# Nanobody substitutions against the flagellar protein FlgN

Target, FlgN from Aminobacterium: MLPDNLESRLVELLSSEISLYRQLEEYVDEELDCVQKGDMAKLLEILQQKQGVISKQQLLQEKWEQVALGLGVTEGREGPVFWSAVEHHMESQGFLSLSHLIVQIRELVTSVLAKEEHVQALLEEHISELRKEMGRLNKGKAAFHGYMKSGGAL

Starting nanobody, numbered sequentially along the chain: EVQLVESGGGLVQPGGSLRLSCAASGFTFSYSFMSWVRQAPGKGLEWVSYIDPGGDSTNYADSVKGRFTISRDNSKNTLYLQMNSLRAEDTASYYCAREFGLFGRYDVWGQGTLVTVSS

This is the structural model for those sequences.
């Protein structure tokens, strides 16, 4: 069943995705700042706020599935059959307009993923340093216990 | 039948230039995102560049940025890669590929054209 106003429907979905990815990018920028400053309490607050964006994205996936059903396609928007069906039902100027929105999505997703990878690397670096400090502390405790057992005699 | 055919590869000295072409047929070229992807001998695939359907938006791998230019002529169903300031590390088989979807998966590949950069 061909959905009415396919171009308008796809513009709405793509624009909603762009809005959500921009919100994620802002949160990831704040995460980076928090990790660099060691502010783990604020980091946890940001992670909670990100959950709201993730939930909204899940609702968008359901709408994409409805478009696929309306086109009579069993593959989702990540398959070639879906996009062939869109091309078949849309003129080139309409598809060109969609392509500009797709470029924005690609740029935003690339930026978010790169920034999240950077945040993850900094967090792993922090964890590694804490493990080294705990190791040095444990060695100092063992040396101190040995000193105390010898009665401080050298 | 959907086809991509690359041409323009060859032997070139460091610092030289080449222009690769990719002739497309069997699909509506003006609707497609297109990429250049390369494979150095014994190595994996490395994405080089993409271009959107209208030719308005391009992007490049850091290793080629400033030296390579992707372009297209939709009236001729042809994709291009202008390669300048070539280096030995640019030696590879270069493939054009048709993308689909929001995130650029490849469904059609050309046979590749070999570029060798050597003294």
């Amino acid at each position: 069943m061909l959905p009415d106003n396919l171009e308008s429907r796809l513009v709405e979905l793509l624009s909603s995705e762009i809005s959500l990815y921009r919100q994620l990018e802002e949160y990831v920028d704040e995460e980076l700042d928090c990790v660099q400053k060691g502010d783990m309490a604020k980091l946890l607050e940001i992670l909670q706020q990100k959950q709201g964006v993730i939930s909204k994205q899940q609702l968008l996936q359901e709408k994409w599935e409805q478009v696929a059903l309306g086109l009579g396609v069993t593959e989702g928007r990540e398959g070639p059959v879906f996009w062939s069906a869109v091309e078949h039902h849309m003129e080139s100027q309409g598809f060109l307009s969609l392509s500009h929105l797709i470029v924005q999505i690609r740029e935003l997703v690339t930026s978010v993923l790169a920034k999240e990878e950077h945040v993850q690397a900094l967090l792993e670096e922090h964890i590694s340093e804490l493990r080294k400090e705990m190791g040095r502390l444990n060695k100092g405790k063992a040396a101190f216990h040995g000193y105390m057992k010898s009665g401080g005699a050298l | 039948e959907v086809q991509l055919v690359e041409s323009g590869g060859g032997l070139v000295q460091p610092g030289g230039s080449l222009r690769l072409s990719c002739a497309a047929s069997g699909f509506t070229f003006s609707y497609s995102f297109m990429s250049w992807v390369r494979q150095a001998p014994g190595k994996g695939l490395e994405w080089v560049s993409y271009i959107d359907p209208g030719g308005d938006s391009t992007n490049y791998a850091d290793s080629v940025k400033g030296r390579f230019t992707i372009s297209r002529d939709n009236s001729k169903n042809t994709l291009y890669l202008q390669m300048n300031s070539l280096r030995a590390e640019d030696t590879a088989s270069y493939y054009c590929a048709r993308e689909f979807g929001l995130f650029g998966r490849y469904d059609v590949w050309g046979q590749g054209t070999l570029v060798t950069v050597s003294s």

All structures and binding outcomes here are computed rather than measured.

## G101M

What happens when the binder's CDR3 glycine becomes methionine?

Prediction: Binding is much weaker in the model. G101 hydrogen-bonds through its backbone to target R106, whereas the candidate has no reliable placement. A side chain here may crowd the loop or restrict its shape.

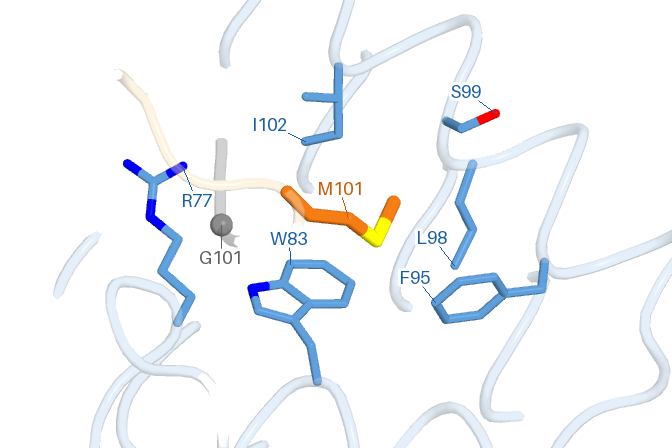
G101M beside target R77, W83 and F95, with the old side chain gray, the new one orange and target residues blue. The close-ups each come from a single predicted structure, whose polar contacts are dashed; some don't hold up in repeat predictions, and the text doesn't count them.

## Y31I and G101Y

How does isoleucine in CDR1 fare alongside tyrosine in CDR3?

Prediction: The candidate scores far below the baseline, still the starting design. Binder Y31 lies against target E87, S92 and F95 and hydrogen-bonds to the M90 and S92 backbone. With both Y31 and G101 replaced, docking is uncertain, and either substitution could be responsible.

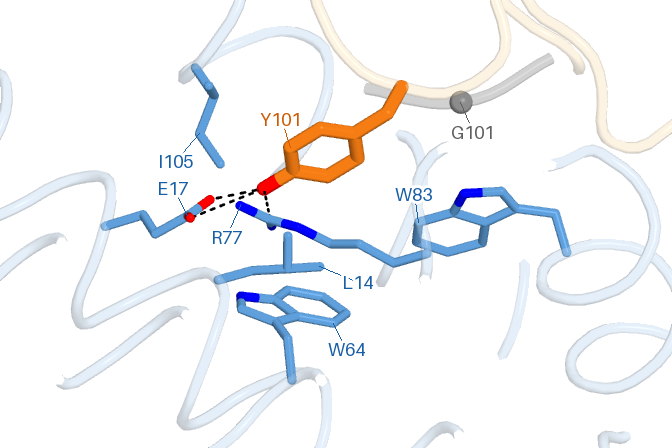
G101Y near target L14, W64 and W83.

## Y50L

Can leucine replace this CDR2 tyrosine?

Prediction: The modelled interaction gets much weaker. Binder Y50 only grazes target R106, so contacts hardly explain why no dependable pose emerges. The ring may support neighbouring binder residues.

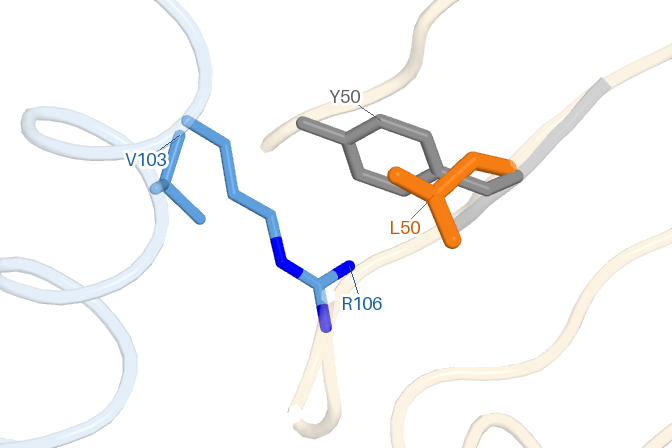
Y50L overlaid on the baseline pose, near target V103 and R106.

## Y31F and G101A

What about two small changes, removing a hydroxyl and adding a methyl group?

Prediction: This pair falls far behind in the prediction, with no convincing complex. Binder F31 lacks tyrosine's hydrogen-bonding hydroxyl, and A101 lacks glycine's flexibility. Their effects cannot be separated.

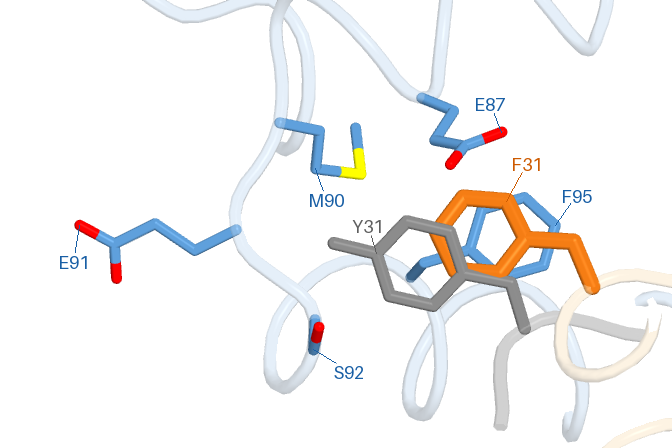
Y31F near target E87, S92 and F95.

## E99Y and L102Y

Do two tyrosines suit CDR3?

Prediction: Predicted binding is far weaker. Binder E99 forms a salt bridge with target R106, while L102 nestles among target L14, R77, W83 and I105. The candidate finds no settled position, perhaps through lost charge, added bulk or both.

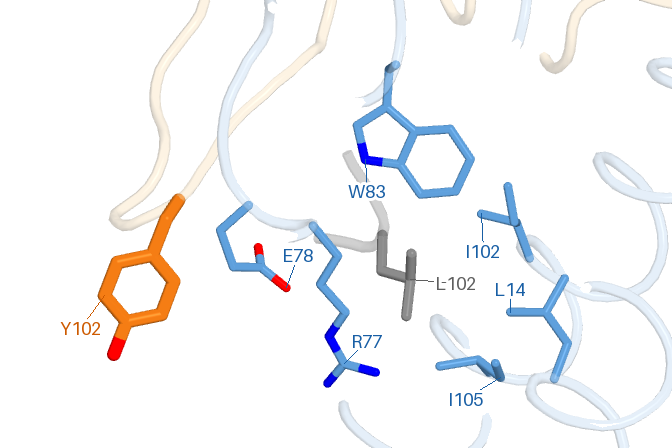
L102Y overlaid on the baseline pose, near target L14, W83 and I105.

## L102I

Does moving the branch point of this CDR3 side chain matter?

Prediction: The modelled interaction gets much stronger, making this the new baseline. Isoleucine keeps leucine's contacts, including the backbone hydrogen bond to target R106, and also reaches target W64 and I102. Its shape probably fits this largely hydrophobic pocket better. Elsewhere, binder Y50 settles against target R106 and binder F103 against I105, while binder D52 and F100 loosen from V103 and E78, respectively.

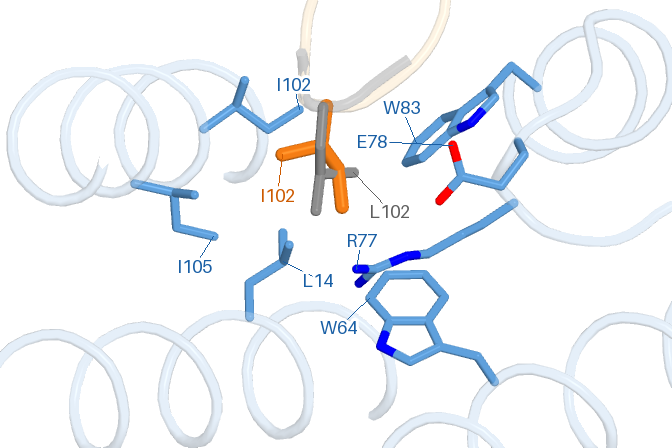
L102I among target L14, W64, W83, I102 and I105.

## I102V

What if that side chain is one carbon shorter?

Prediction: The candidate scores below the baseline. Valine loses target L14, W64 and W83, suggesting that it underfills the pocket. New CDR3 contacts with target E78, including backbone hydrogen bonds, apparently do not compensate.

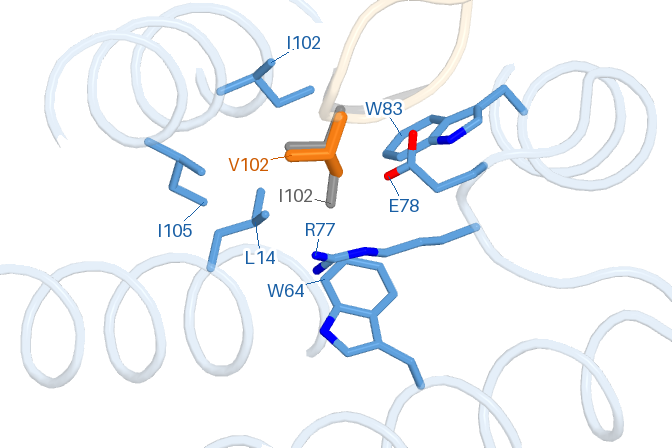
I102V near target L14, W64, E78 and W83.

## F100N

How does a small amide do in place of this CDR3 ring?

Prediction: Computed binding is much weaker, and the docking becomes unreliable. Binder F100 rests on target G79 and P80, a surface that asparagine probably covers poorly.

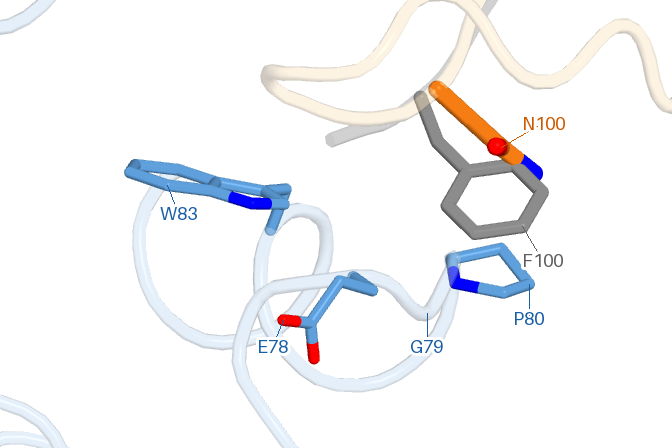
F100N near target G79, P80 and W83.

## F33L and G104D

What follows from leucine in CDR1 and aspartate in CDR3?

Prediction: The candidate comes out far behind, without a trustworthy pose. Binder F33 spans target S99, I102, V103 and R106 along a helix, while G104 merely brushes R106. Losing the ring or constraining the loop could each account for this.

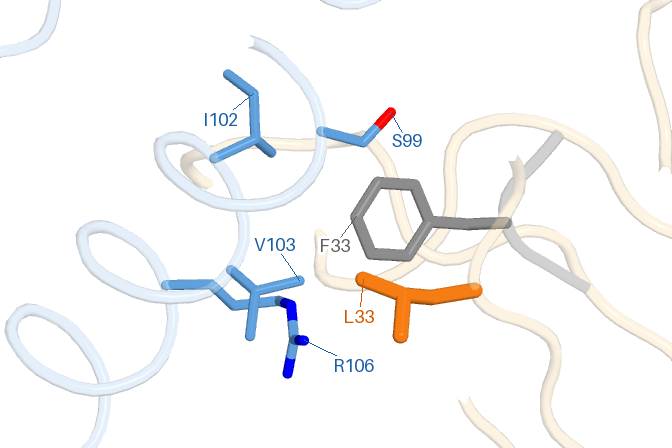
F33L near target S99, I102, V103 and R106.

## D52N and F100Y

How do an amide in CDR2 and an extra hydroxyl in CDR3 fare together?

Prediction: Predicted binding is stronger, and both join the baseline. Where binder D52 only skims the target, N52 hydrogen-bonds to S99, and nearby binder D56 gains a hydrogen bond to target H100. Binder Y100 retains the contacts with target G79 and P80, though binder Y31 loses F95. The new polar contacts may help, but neither substitution is tested alone.

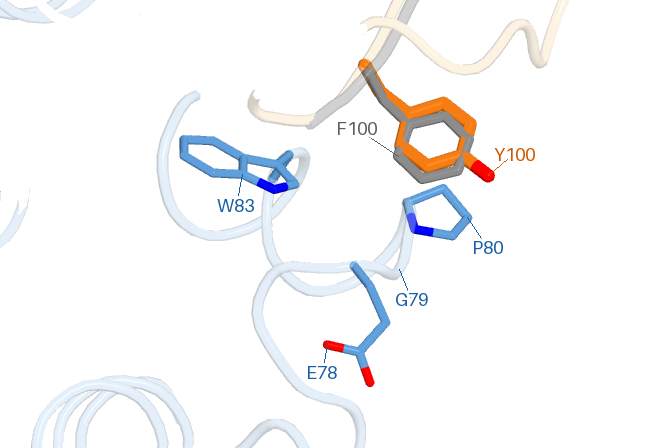
F100Y near target G79, P80 and W83.

## F33Y

What does a hydroxyl do on this CDR1 ring?

Prediction: The modelled interaction gets far weaker, with no clear binding arrangement. Binder F33 sits closely against the helix bearing target I102 and V103, where a hydroxyl may lack room or a partner.

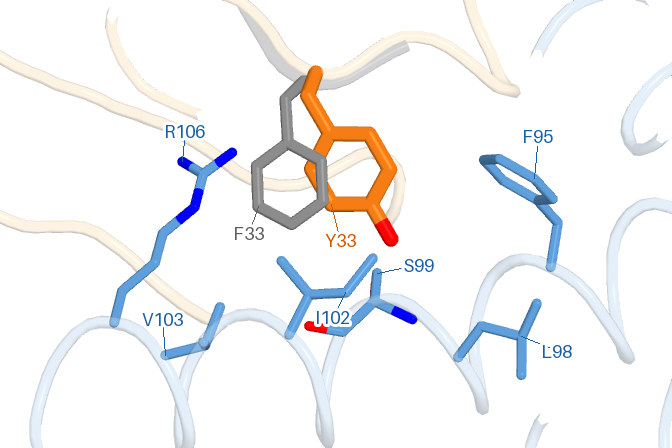
F33Y overlaid on the baseline pose, near target S99, I102, V103 and R106.

## E99D

Does the length of this CDR3 acid matter?

Prediction: The candidate scores about level with the baseline, which keeps E99. Aspartate preserves the salt bridge to target R106, suggesting that charge matters more than length. Other shifts, such as binder Y31 regaining target F95 and binder I102 losing target I102, bring no net gain.

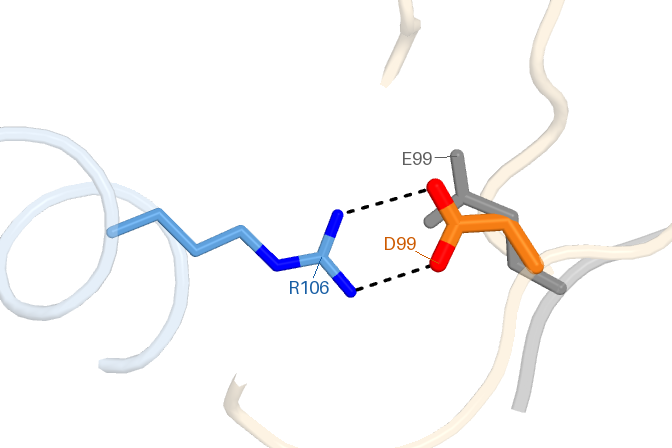
E99D beside target R106.

## Y100N and I102S

Can two small polar residues serve in CDR3?

Prediction: Predicted binding is much weaker, and no pose is dependable. The binder gives up both its ring over target G79 and P80 and its hydrophobic anchor near W64 and W83. Asparagine at binder position 100 is already damaging alone, so serine's share is unknown.

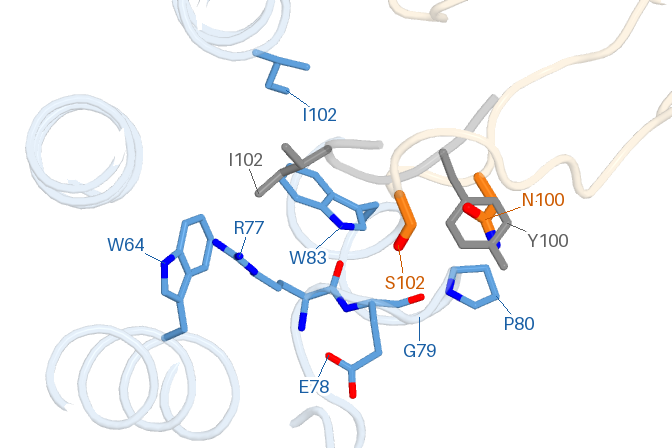
I102S and Y100N overlaid on the baseline pose, near target W64, P80 and W83.

## Y100R and D107E

What comes of an arginine and a longer acid in CDR3?

Prediction: This candidate comes out behind in the prediction. Binder R100 leaves target G79 but hydrogen-bonds to S84 and the P80 backbone. It forms a salt bridge with target E87, as does binder R98. E107 loses aspartate's faint touch on target P80. Meanwhile, binder I102 loses target L14 and I105, so poorer pocket filling may outweigh the polar gains.

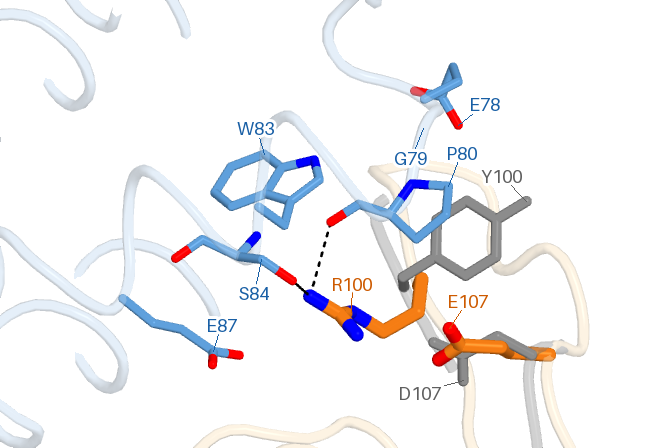
Y100R and D107E, with target P80, S84 and E87.

## Y31H and S32Y

How do histidine and tyrosine fare side by side in CDR1?

Prediction: The modelled interaction gets stronger, and the pair enters the baseline. Binder H31 trades tyrosine's hydrogen bonds to the target backbone for bonds to E87 and S92, and restores contact with F95. Binder Y32 leans on target E87, where serine has no lasting contact. Polar rings plausibly suit this mixed surface, though the credit cannot be divided.

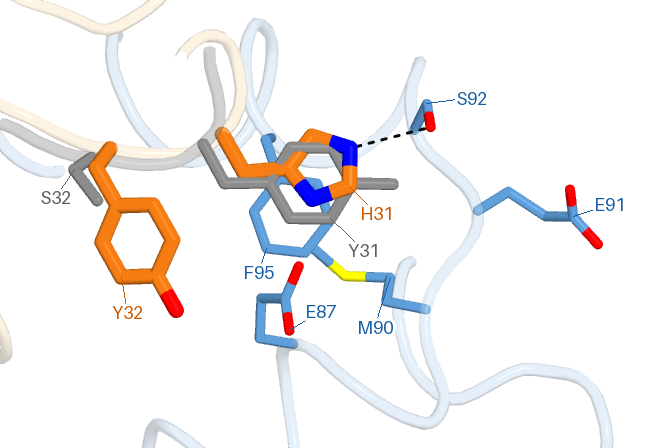
Y31H and S32Y near target E87, S92 and F95.

## H31Y and R105Y

What if tyrosine returns to position 31 and also replaces a CDR3 arginine?

Prediction: The candidate scores far below the baseline and cannot be placed reliably. It forfeits binder H31's bonds to target E87 and S92 and binder R105's salt bridge to target E78. Earlier baselines accommodate Y31, which casts suspicion on the lost charge, although Y31 might also conflict with its new neighbour Y32.

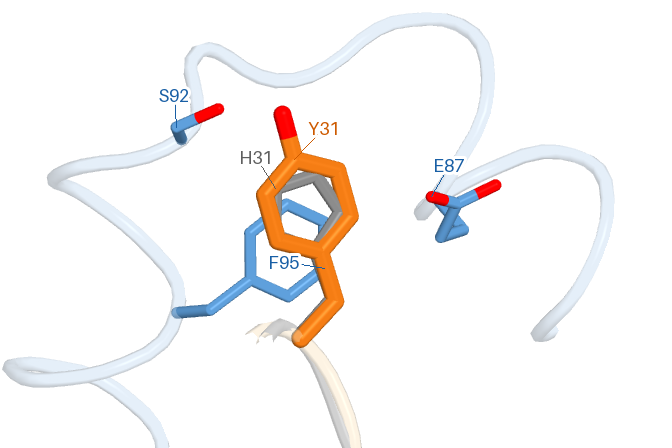
H31Y overlaid on the baseline pose, near target E87, S92 and F95.

## S57N and E99Q

What do amides at these CDR2 and CDR3 positions do?

Prediction: Computed binding is far weaker. Binder N57 touches target V103 just as serine does, but Q99 offers target R106 only a hydrogen bond in place of a salt bridge. The pose shifts, and binder F103 loses target I105. Lost charge is a plausible cause, though it is not isolated.

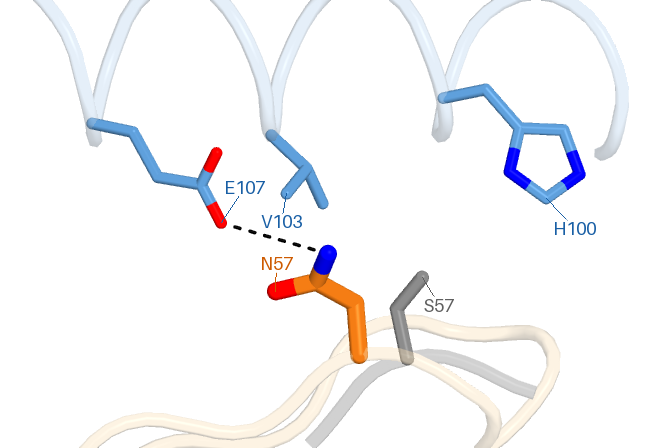
S57N near target H100, V103 and E107.

## What FlgN asks of a binder

The best design carries Y31H, S32Y, D52N, F100Y and L102I. It scores far above the start, with a confidently predicted interface.

Final sequence: EVQLVESGGGLVQPGGSLRLSCAASGFTFSHYFMSWVRQAPGKGLEWVSYINPGGDSTNYADSVKGRFTISRDNSKNTLYLQMNSLRAEDTASYYCAREYGIFGRYDVWGQGTLVTVSS

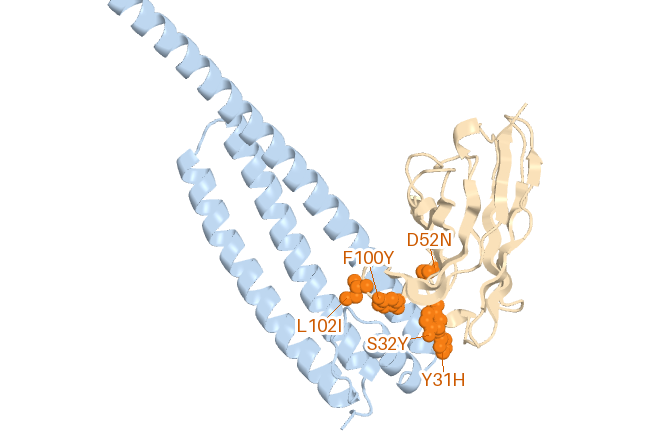
The final complex, with the target pale blue, the binder pale orange and side chains differing from the start as orange spheres.

The predictions favor isoleucine at binder position 102, filling the pocket of target L14, W64, W83 and I105 better than leucine or valine does. They favor phenylalanine at binder 33 against the helix around target V103, and aromatic rings at binder 50 near target R106 and binder 100 over target P80.

Around this core, the favored designs have an acid at binder 99 facing target R106 and arginine at binder 105 facing target E78. Binder H31 and Y32 meet target E87, while binder N52 and D56 hydrogen-bond to target S99 and H100. Support for most of these comes from paired substitutions or contacts alone.

The predictions argue against replacing binder G101, adding a hydroxyl to F33, shrinking the rings at 50 or 100, or gaining polar contacts at the expense of filling the pocket.